The target is CCR4-NOT transcription complex subunit 11 from Enterobius vermicularis, possibly a single domain of it.

Target sequence: MLFQQVDVPQEYLNRFISSCVQRCDDPTLTSASLCRQVRVICVFLSSLMRNKTWNVHPLSIELQSFALKYSNVREAASLYQAILIAMQSEIPKNETEVHPSLKAD

Starting binder sequence: LALLSLIELAIEMIAIFVILIKKKAKNNGNEESAIYEAQKFFRQMIRFMADDDDDDEDDEEEEEEEEIEDALRRIFRSLLADD

Co-folded model of the target and the binder:
């Protein structure tokens, strides 16, 4: 309804993603529907990460588990690798190294 | 609320992605790149939602899928133009 001109808070995005992942546990999904849903979720997350529009770190453990659970799906295997790479290049919690997109230089 | 179809999920994903990529493009001044990325994402979403076993499907399913695709395309264009 009023989705125009609305920013997407990262907290909302994280809750939405977690909800998407949890829906794959729905026992009413057929194997085809489940695979389709997994692929759609994985493409979304990979696109967000590639474009640096979303920080995966708050959900990294949950999403690693999700990607491994469905690792027989190519897109999930690719997502898992992308998460591992993102975790290695971004270590925001240590403070010894800041990972800002905004470097004052 | 608890029963979302894949189509509703895809609509929300498209909306979220377009909003985020346009915001980033405004900050970086790369609007052409943002349009390309949004179109690429939209194509991938449509492909995976169609979920052909091997290939594009045949005649009768094609009609129903085309209506859904057209609706999604209208939403997508509205989101891109919504500025």
């Amino acid at each position: 309804m009023l989705f125009q001109q609305v920013d997407v808070p990262q907290e909302y995005l994280n809750r939405f993603i977690s909800s998407c992942v949890q829906r794959c546990d729905d026992p009413t999904l057929t194997s085809a529907s489940l695979c389709r849903q997994v692929r759609v979720i994985c493409v979304f997350l990979s696109s967000l990460m590639r474009n640096k529009t979303w920080n995966v770190h708050p959900l990294s453990i949950e999403l690693q588990s999700f990607a491994l659970k469905y690792s027989n799906v190519r897109e999930a295997a690719s997502l898992y690798q992308a998460i591992l790479i993102a975790m290695q290049s971004e270590i925001p919690k240590n403070e010894t190294e800041v990972h800002p997109s905004l470097k004052a230089d | 609320l608890a029963l979302l179809s894949l189509i509703e999920l895809a609509i929300e994903m498209i909306a979220i992605f377009v909003i985020l990529i346009k915001k980033k493009a405004k900050n970086n001044g790369n609007e052409e790149s943002a349009i390309y990325e949004a179109q690429k994402f939209f194509r991938q979403m449509i492909r995976f939602m169609a979920d052909d076993d091997d290939d594009d499907e045949d005649d009768e399913e094609e009609e129903e899928e085309e209506e859904i695709e057209d609706a999604l395309r209208r939403i997508f264009r509205s989101l891109l133009a919504d500025d």

Everything below, the structures as well as the effects on binding, comes from computer modelling, and none of it has been measured.

Against the running best, which for now is the starting binder, p.Leu20Asn, p.Glu37Ile and p.Asp51Trp together likely tie on binding. Residue 20 is on the binder's helix 1, 37 on helix 2, and 51 in the loop after helix 2. Leu20 sits against the target's Val8 and Thr53; Asn20 keeps only Thr53. Ile37 makes a weaker contact with the target's Asn51 than Glu37 does, while Trp51 gains a firm one with the target's Arg36. That gain may offset the greasy contact lost at Val8, though the three mutations can't be separated. The starting binder remains the running best.

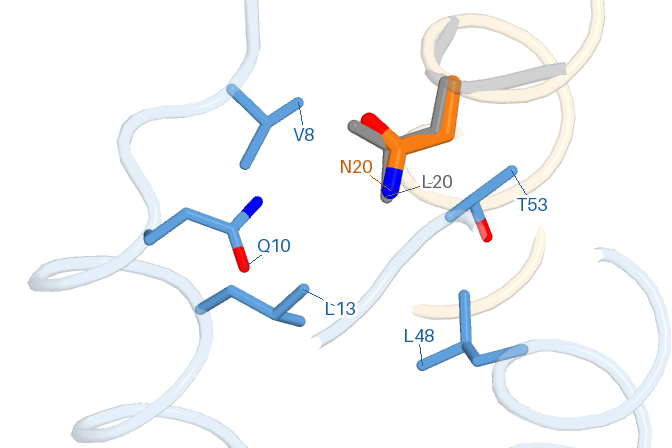
Close-up of p.Leu20Asn, with the old side chain in gray, the new one in orange and the target's Val8, Gln10, Leu13, Leu48 and Thr53 in blue. Only one of the repeated predictions is pictured each time, with dashes for its possible hydrogen bonds; the description keeps to bonds found in a majority of the models.

Once p.Leu6Ile and p.Glu12Arg are in the sequence, affinity is predicted to be essentially unchanged. Both sit on helix 1. Ile6 covers the same target residues as Leu6 (Arg36, Gln37 and Val40), as you'd expect from two greasy side chains of equal size. Arg12 still touches the target's Phe16 but gives up Glu12's hydrogen bond to Tyr12 and sits near Arg23, another positive charge. Meanwhile the binder's Ser5 and Glu8 pick up polar contacts with Arg23, which may make up for that. The running best doesn't change.

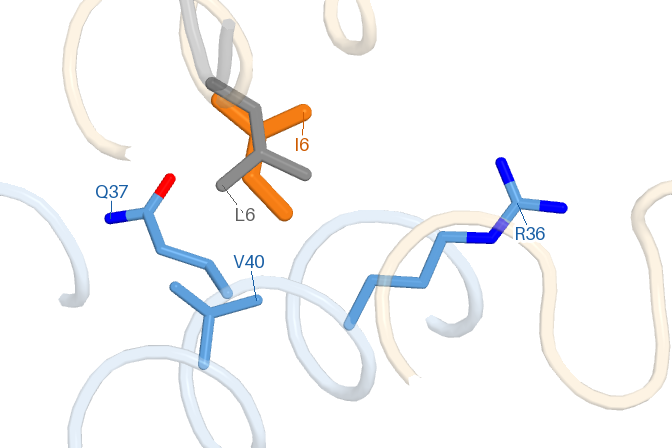
Close-up of p.Leu6Ile beside the target's Arg36, Gln37 and Val40.

If you make p.Leu20Ser and p.Gln44Met in this binder, predicted binding to the target stays put. Ser20 is small and polar, and like Asn20 it keeps the target's Thr53 but loses Val8. On helix 2, Met44 rests on the target's Val43 just as Gln44 does. The Val8 contact from Leu20 is probably not worth much by itself, since two different polar replacements have now lost it in designs that tie. The starting binder still leads.

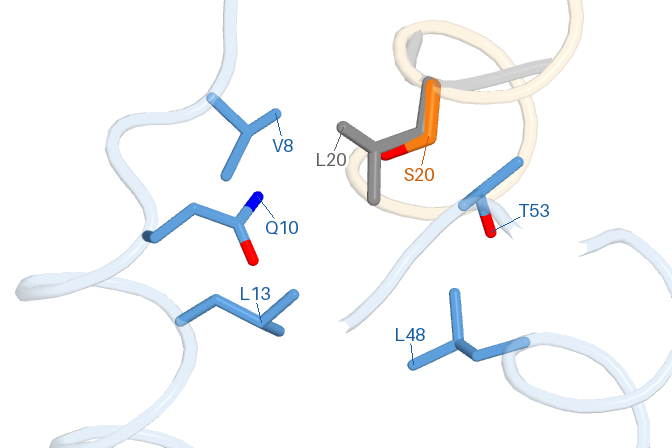
Close-up of p.Leu20Ser, showing the target's Val8, Gln10, Leu13, Leu48 and Thr53.

Against the running best, p.Glu37Thr with p.Lys40Glu likely ties on binding. Both positions are on helix 2. Thr37 is shorter than Glu37 and only grazes the target's Asn51. Lys40 sits near the target's Arg50, positive beside positive, and Glu40 removes that clash of charge without settling into any steady contact of its own. An opposite charge that never engages Arg50 probably has little to offer, which would fit the tie. Neither mutation is carried forward.

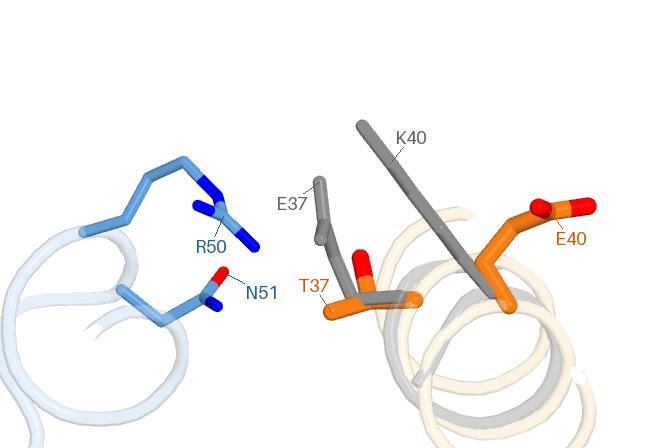
Close-up of p.Glu37Thr and p.Lys40Glu near the target's Arg50 and Asn51.

Once p.Ile21His and p.Asp82His are in the sequence, affinity is predicted to be lower. Ile21 is on helix 1 against the target's Asn51; residue 82 is in the C-terminal tail, where Asp82 has only a faint contact with Gln4 and His82 has none. His21 actually gains on paper, with a hydrogen bond to Asn51 and a new contact with Thr53. The contacts don't explain the loss. One possibility is that a polar ring costs more to bury here than the hydrogen bond returns. The running best stays as it was.

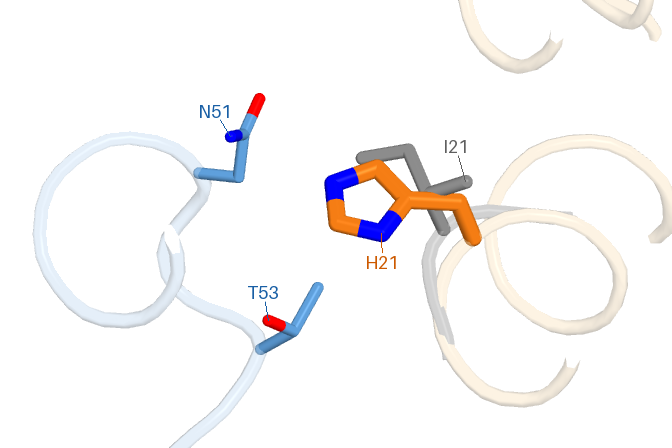
Close-up of p.Ile21His with the target's Asn51 and Thr53.

If you make p.Ile16Glu and p.Asp51Tyr in this binder, binding to the target is predicted to stay about where it is. Ile16 is on helix 1, facing the target's Val8, Leu13, Phe16 and Phe44, and Glu16 keeps only Phe16. In the loop, Tyr51 lies loosely near Arg36, much as Asp51 does. A charged side chain in a greasy patch would normally be expected to hurt, and the modelled contacts don't say why it doesn't here; a new contact between the binder's Met13 and the target's Cys20 is the only visible compensation. The starting binder is kept.

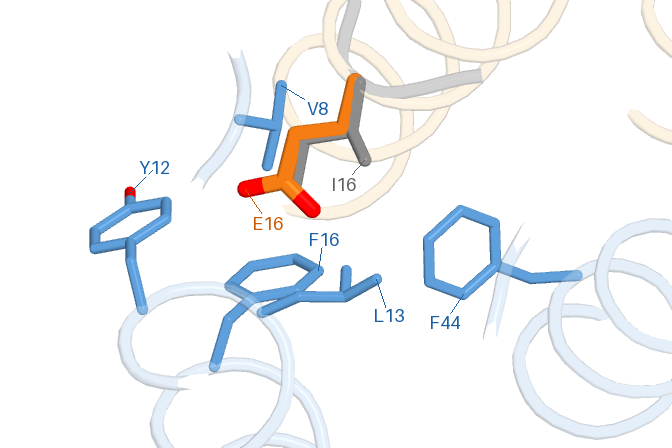
Close-up of p.Ile16Glu among the target's Val8, Tyr12, Leu13, Phe16 and Phe44.

Against the running best, p.Lys40Arg and p.Phe41Trp together likely win on binding. Both are on helix 2. Arg40 stays close to the target's Arg50, so the like charges remain. Trp41 covers the same target residues as Phe41 (Val43, Phe44 and Ser47) with a larger aromatic surface, which may be what helps, though the pair was made together. On helix 1, the binder's Ile16 also reaches Tyr12, Phe17 reaches Phe44, and the backbone of Ser5 hydrogen-bonds to Arg23. This design becomes the running best, so Arg40 and Trp41 are carried forward.

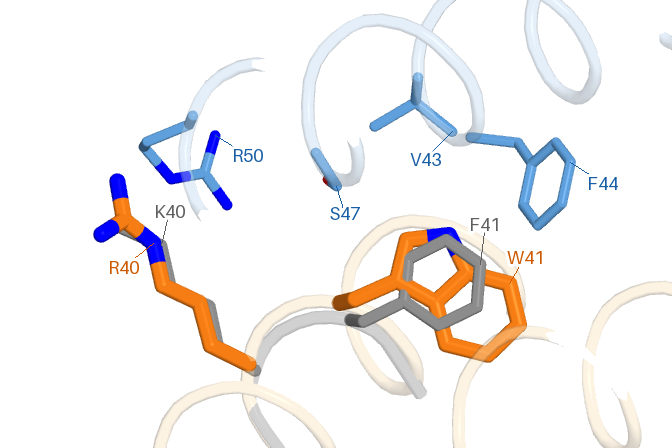
Close-up of p.Phe41Trp and p.Lys40Arg with the target's Val43, Phe44, Ser47 and Arg50.

Once p.Phe48Leu and p.Asp83Asn are in the sequence, affinity is predicted to be higher. Residue 48 is on helix 2, where Phe48 touches the target's Arg39, Val43 and Glu75. Leu48 keeps Arg39 and Val43 and swaps Glu75 for Val40. A compact aliphatic side chain probably suits that valine pair better than a ring lying partly against an acid. Residue 83, the last in the chain, has no steady contact either way. The Ser5 backbone hydrogen bond drops out, evidently without spoiling the result. This is the new running best, with Leu48 and Asn83 in place.

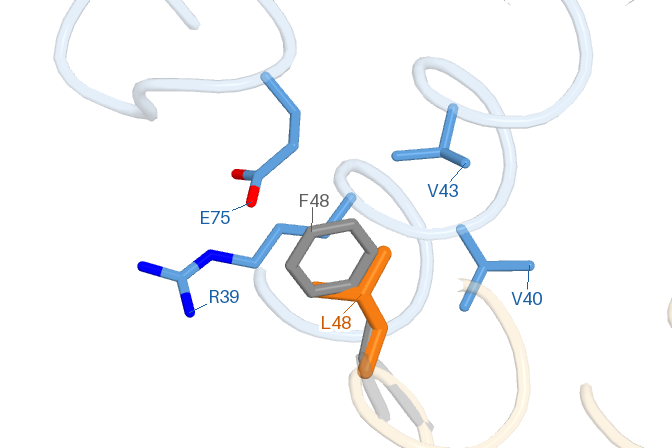
Close-up of p.Phe48Leu beside the target's Arg39, Val40, Val43 and Glu75.

If you make p.Lys23Leu, p.Lys26Asn and p.Gln44His in this binder, binding to the target is predicted to go down sharply. Residues 23 and 26 are near the end of helix 1, and 44 is on helix 2. Lys23 forms a salt bridge with the target's Asp7; Leu23 still touches Asp7 but can't pair with its charge. Asn26 loses a faint contact with Gln5, His44 stays on Val43, and the binder's Ile19 lets go of Val6. The lost salt bridge is a plausible cause, but with three mutations at once it isn't proven. The running best stands.

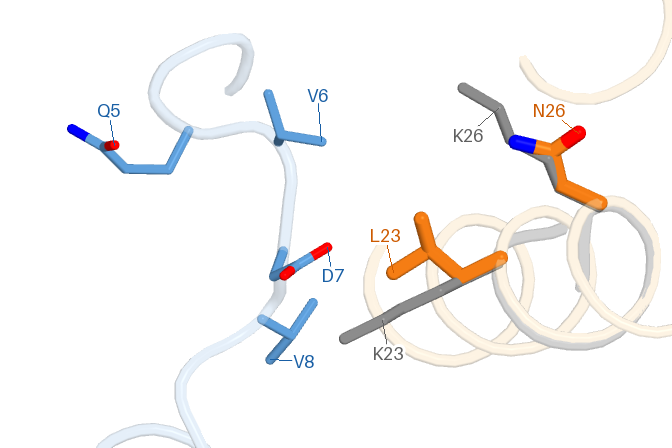
Close-up of p.Lys23Leu and p.Lys26Asn near the target's Gln5, Val6, Asp7 and Val8.

Against the running best, p.Glu12Gln with p.Gln44Phe likely loses badly on binding. Gln12 still touches the target's Phe16 but drops the hydrogen bond to Tyr12. Phe44 rests on Val43, as Gln44 does, and the binder's Asp51 even gains a salt bridge with Arg36. Losing the Tyr12 bond can't be the whole story, because Arg12 lost it too in a design that tied. The contacts leave a drop this large unexplained, and neither mutation is kept.

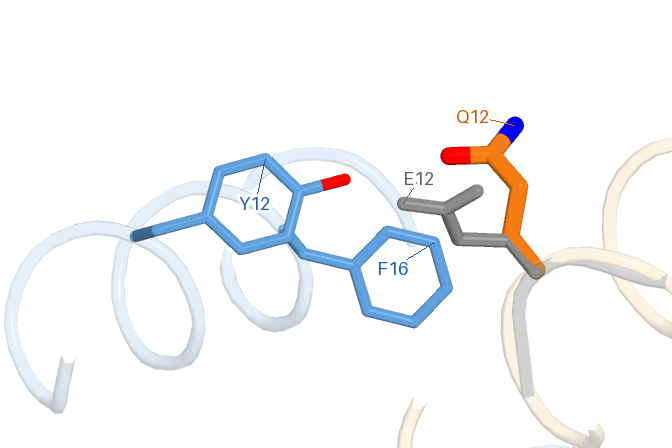
Close-up of p.Glu12Gln with the target's Tyr12 and Phe16.

Once p.Ile21Met, p.Glu61Gln and p.Asp82Ala are in the sequence, affinity is predicted to be higher. Met21, on helix 1, sits on the target's Asn51 just as Ile21 does. Gln61 on helix 3 and Ala82 in the tail touch nothing steadily, and neither do the residues they replace. The Ser5 backbone hydrogen bond to Arg23 returns. Met21's longer, flexible, greasy side chain may simply fit better, but the contacts barely change, so the reason is uncertain. This design takes over as the running best, carrying all three mutations.

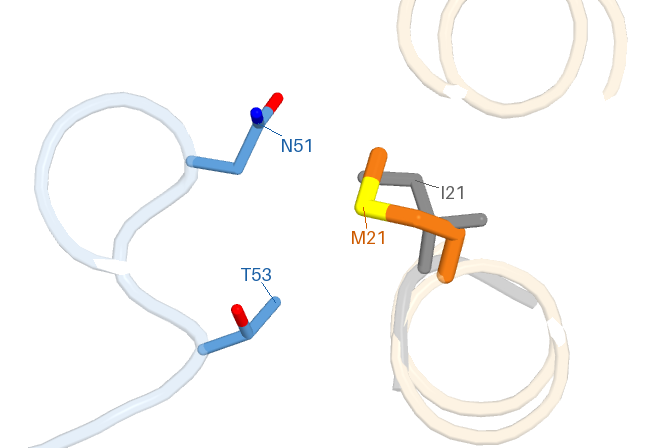
Close-up of p.Ile21Met with the target's Asn51 and Thr53.

If you make p.Arg40Leu and p.Asp51Asn in this binder, predicted binding to the target stays put. Arg40 sits near the target's Arg50, and Leu40 only brushes it. Asp51 has a salt bridge with Arg39 in the current running best, and Asn51, having no charge, makes no steady contact. Relief from the like charges at Arg50 may balance the lost salt bridge, or neither may matter much. Arg40 and Asp51 stay.

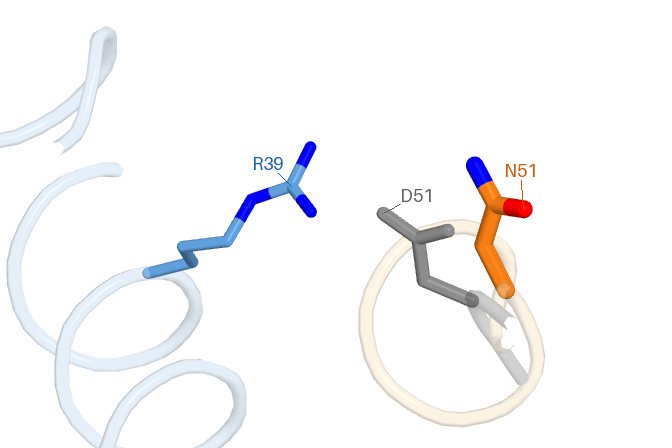
Close-up of p.Asp51Asn near the target's Arg39.

Against the running best, p.Lys26Arg and p.Met49Val likely tie on binding. Lys26, near the end of helix 1, has no steady contact, while Arg26 hydrogen-bonds to the backbone of the target's Val6. Val49, on helix 2, grazes Arg36 and Val40 just as Met49 does. The new hydrogen bond is probably at an exposed edge, where such bonds tend to add little. The running best is unchanged.

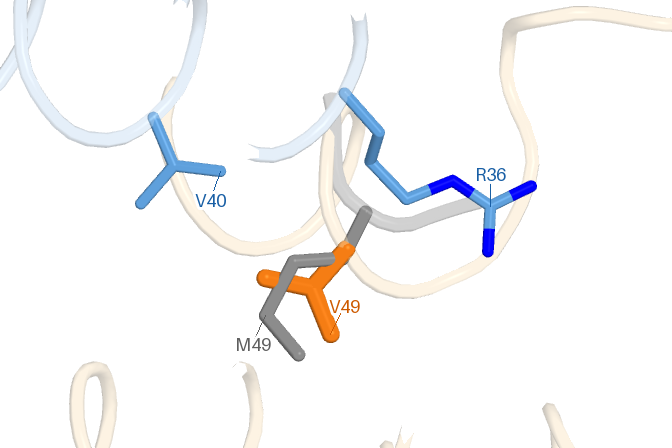
Close-up of p.Met49Val beside the target's Arg36 and Val40.

Once p.Leu20Phe and p.Lys24Arg are in the sequence, affinity is predicted to be much lower. Both are on helix 1. Phe20 keeps the target's Val8 and adds Leu13, but loses Thr53. Lys24 hydrogen-bonds to the backbone of Asn51 and touches Thr53, whereas Arg24 does neither, and the binder's Ile19 slips off Asp7. Asn20 and Ser20 sat in designs that tied, so the bulk of Phe20, the loss of Lys24's contacts, or both may be to blame. Neither mutation is adopted.

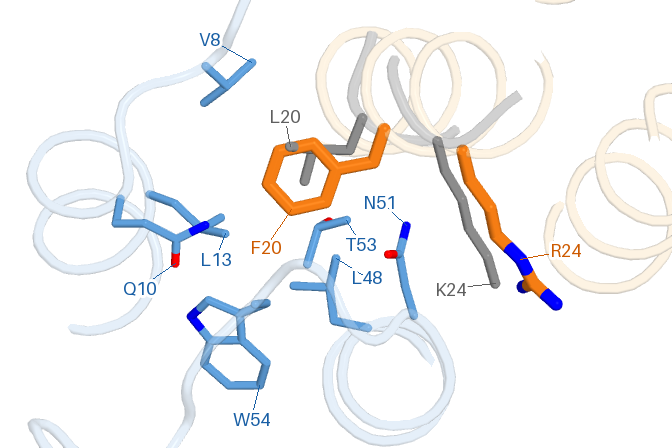
Close-up of p.Leu20Phe and p.Lys24Arg with the target's Val8, Gln10, Leu13, Leu48, Asn51, Thr53 and Trp54.

If you make p.Phe17Arg and p.Lys26Ile in this binder, binding to the target is predicted to go down. Phe17, on helix 1, lies against the target's Phe44, Ser47 and Leu48. Arg17 trades that for a hydrogen bond to Ser47 and a contact with Asn51, and the binder's Met21 and Glu37 both lose their hold on Asn51. Residue 26 makes no steady contact before or after. A charged side chain is probably a poor stand-in for an aromatic one beside Phe44 and Leu48. Phe17 stays.

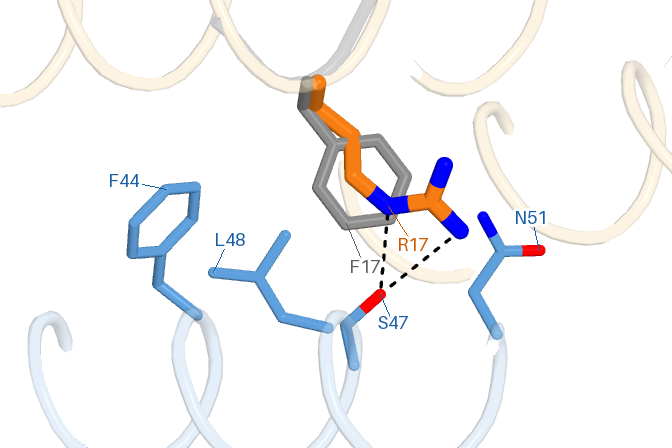
Close-up of p.Phe17Arg with the target's Phe44, Ser47, Leu48 and Asn51.

Against the running best, p.Leu9Tyr with p.Trp41Thr likely loses heavily on binding. Tyr9, on helix 1, keeps the target's Phe16, Cys20 and Arg23 and adds hydrogen bonds to Ser19 and Arg23, but loses Gln37. Thr41, on helix 2, keeps only Ser47, with a hydrogen bond, and gives up Val43 and Phe44. The binder's Ser5 and Glu8 also lose their polar contacts with Arg23. Swapping a large aromatic for a small polar side chain likely accounts for part of the drop, though Tyr9 may share in it. Leu9 and Trp41 are retained.

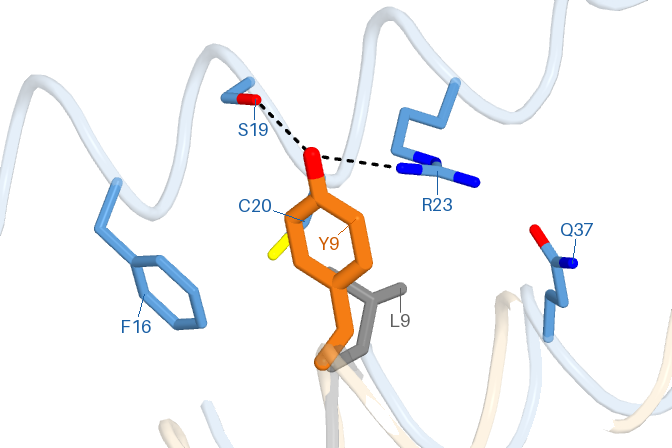
Close-up of p.Leu9Tyr with the target's Phe16, Ser19, Cys20, Arg23 and Gln37.

Once p.Asn30Asp and p.Asp51Ala are in the sequence, affinity is predicted to be unchanged. Residue 30, in the loop between helices 1 and 2, has no steady contact either way. Ala51 loses the salt bridge with the target's Arg39 and just grazes Arg36. As with Asn51, the bridge goes and the prediction holds, so it is probably worth little. The running best is kept.

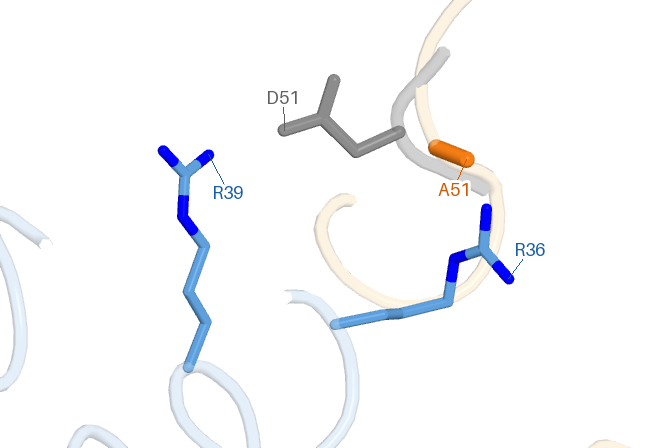
Close-up of p.Asp51Ala near the target's Arg36 and Arg39.

If you make p.Phe17His and p.Met21Arg in this binder, binding to the target is predicted to drop a long way. His17 keeps the target's Phe44 but loses Ser47 and Leu48. Arg21 loses Asn51 altogether, and the Ser5 backbone hydrogen bond to Arg23 disappears as well. Two greasy side chains become polar or charged on the same face of helix 1, which likely hurts, but their shares can't be split. Neither is carried forward.

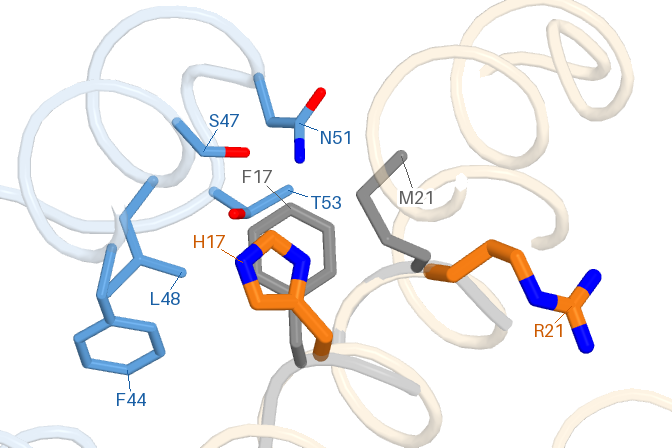
Close-up of p.Phe17His and p.Met21Arg with the target's Phe44, Ser47, Leu48, Asn51 and Thr53.

That leaves the design with Arg40, Trp41, Leu48, Asn83, Met21, Gln61 and Ala82 as the overall best, predicted to bind far better than the starting binder.

Final binder sequence: LALLSLIELAIEMIAIFVILMKKKAKNNGNEESAIYEAQRWFRQMIRLMADDDDDDEDDEQEEEEEEIEDALRRIFRSLLAAN

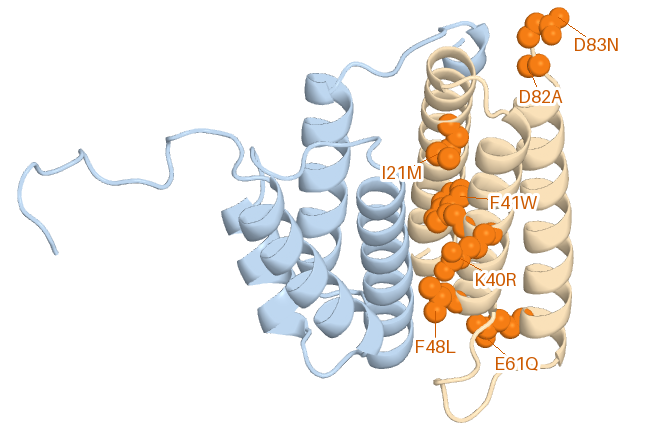
The whole final complex, with the target in pale blue, the binder in pale orange and the side chains that differ from the start as orange spheres.

So what does this target want from a binder? The predictions favor a greasy face across two helices. On helix 1, keep an aromatic at 17 for the target's Phe44, Ser47 and Leu48, a leucine at 9 for Phe16 and Cys20, and a flexible, greasy residue such as methionine at 21 by Asn51. On helix 2, favor tryptophan at 41 over Val43 and Phe44, and leucine at 48 by Val40 and Val43. Around that face, lysines at 23 and 24 look worth keeping for Asp7 and the backbone of Asn51, though each was only changed alongside other mutations.

Avoid polar or charged replacements at 17 and 21, and a small polar one at 41. Be wary of phenylalanine at 20, glutamine at 12, and histidine or phenylalanine at 44: all appear in designs predicted to do much worse, but never alone. Positions 40 and 51 look forgiving, so they are poor places to look for large gains. Position 16 tolerated a glutamate in one paired design, which is too little to recommend it.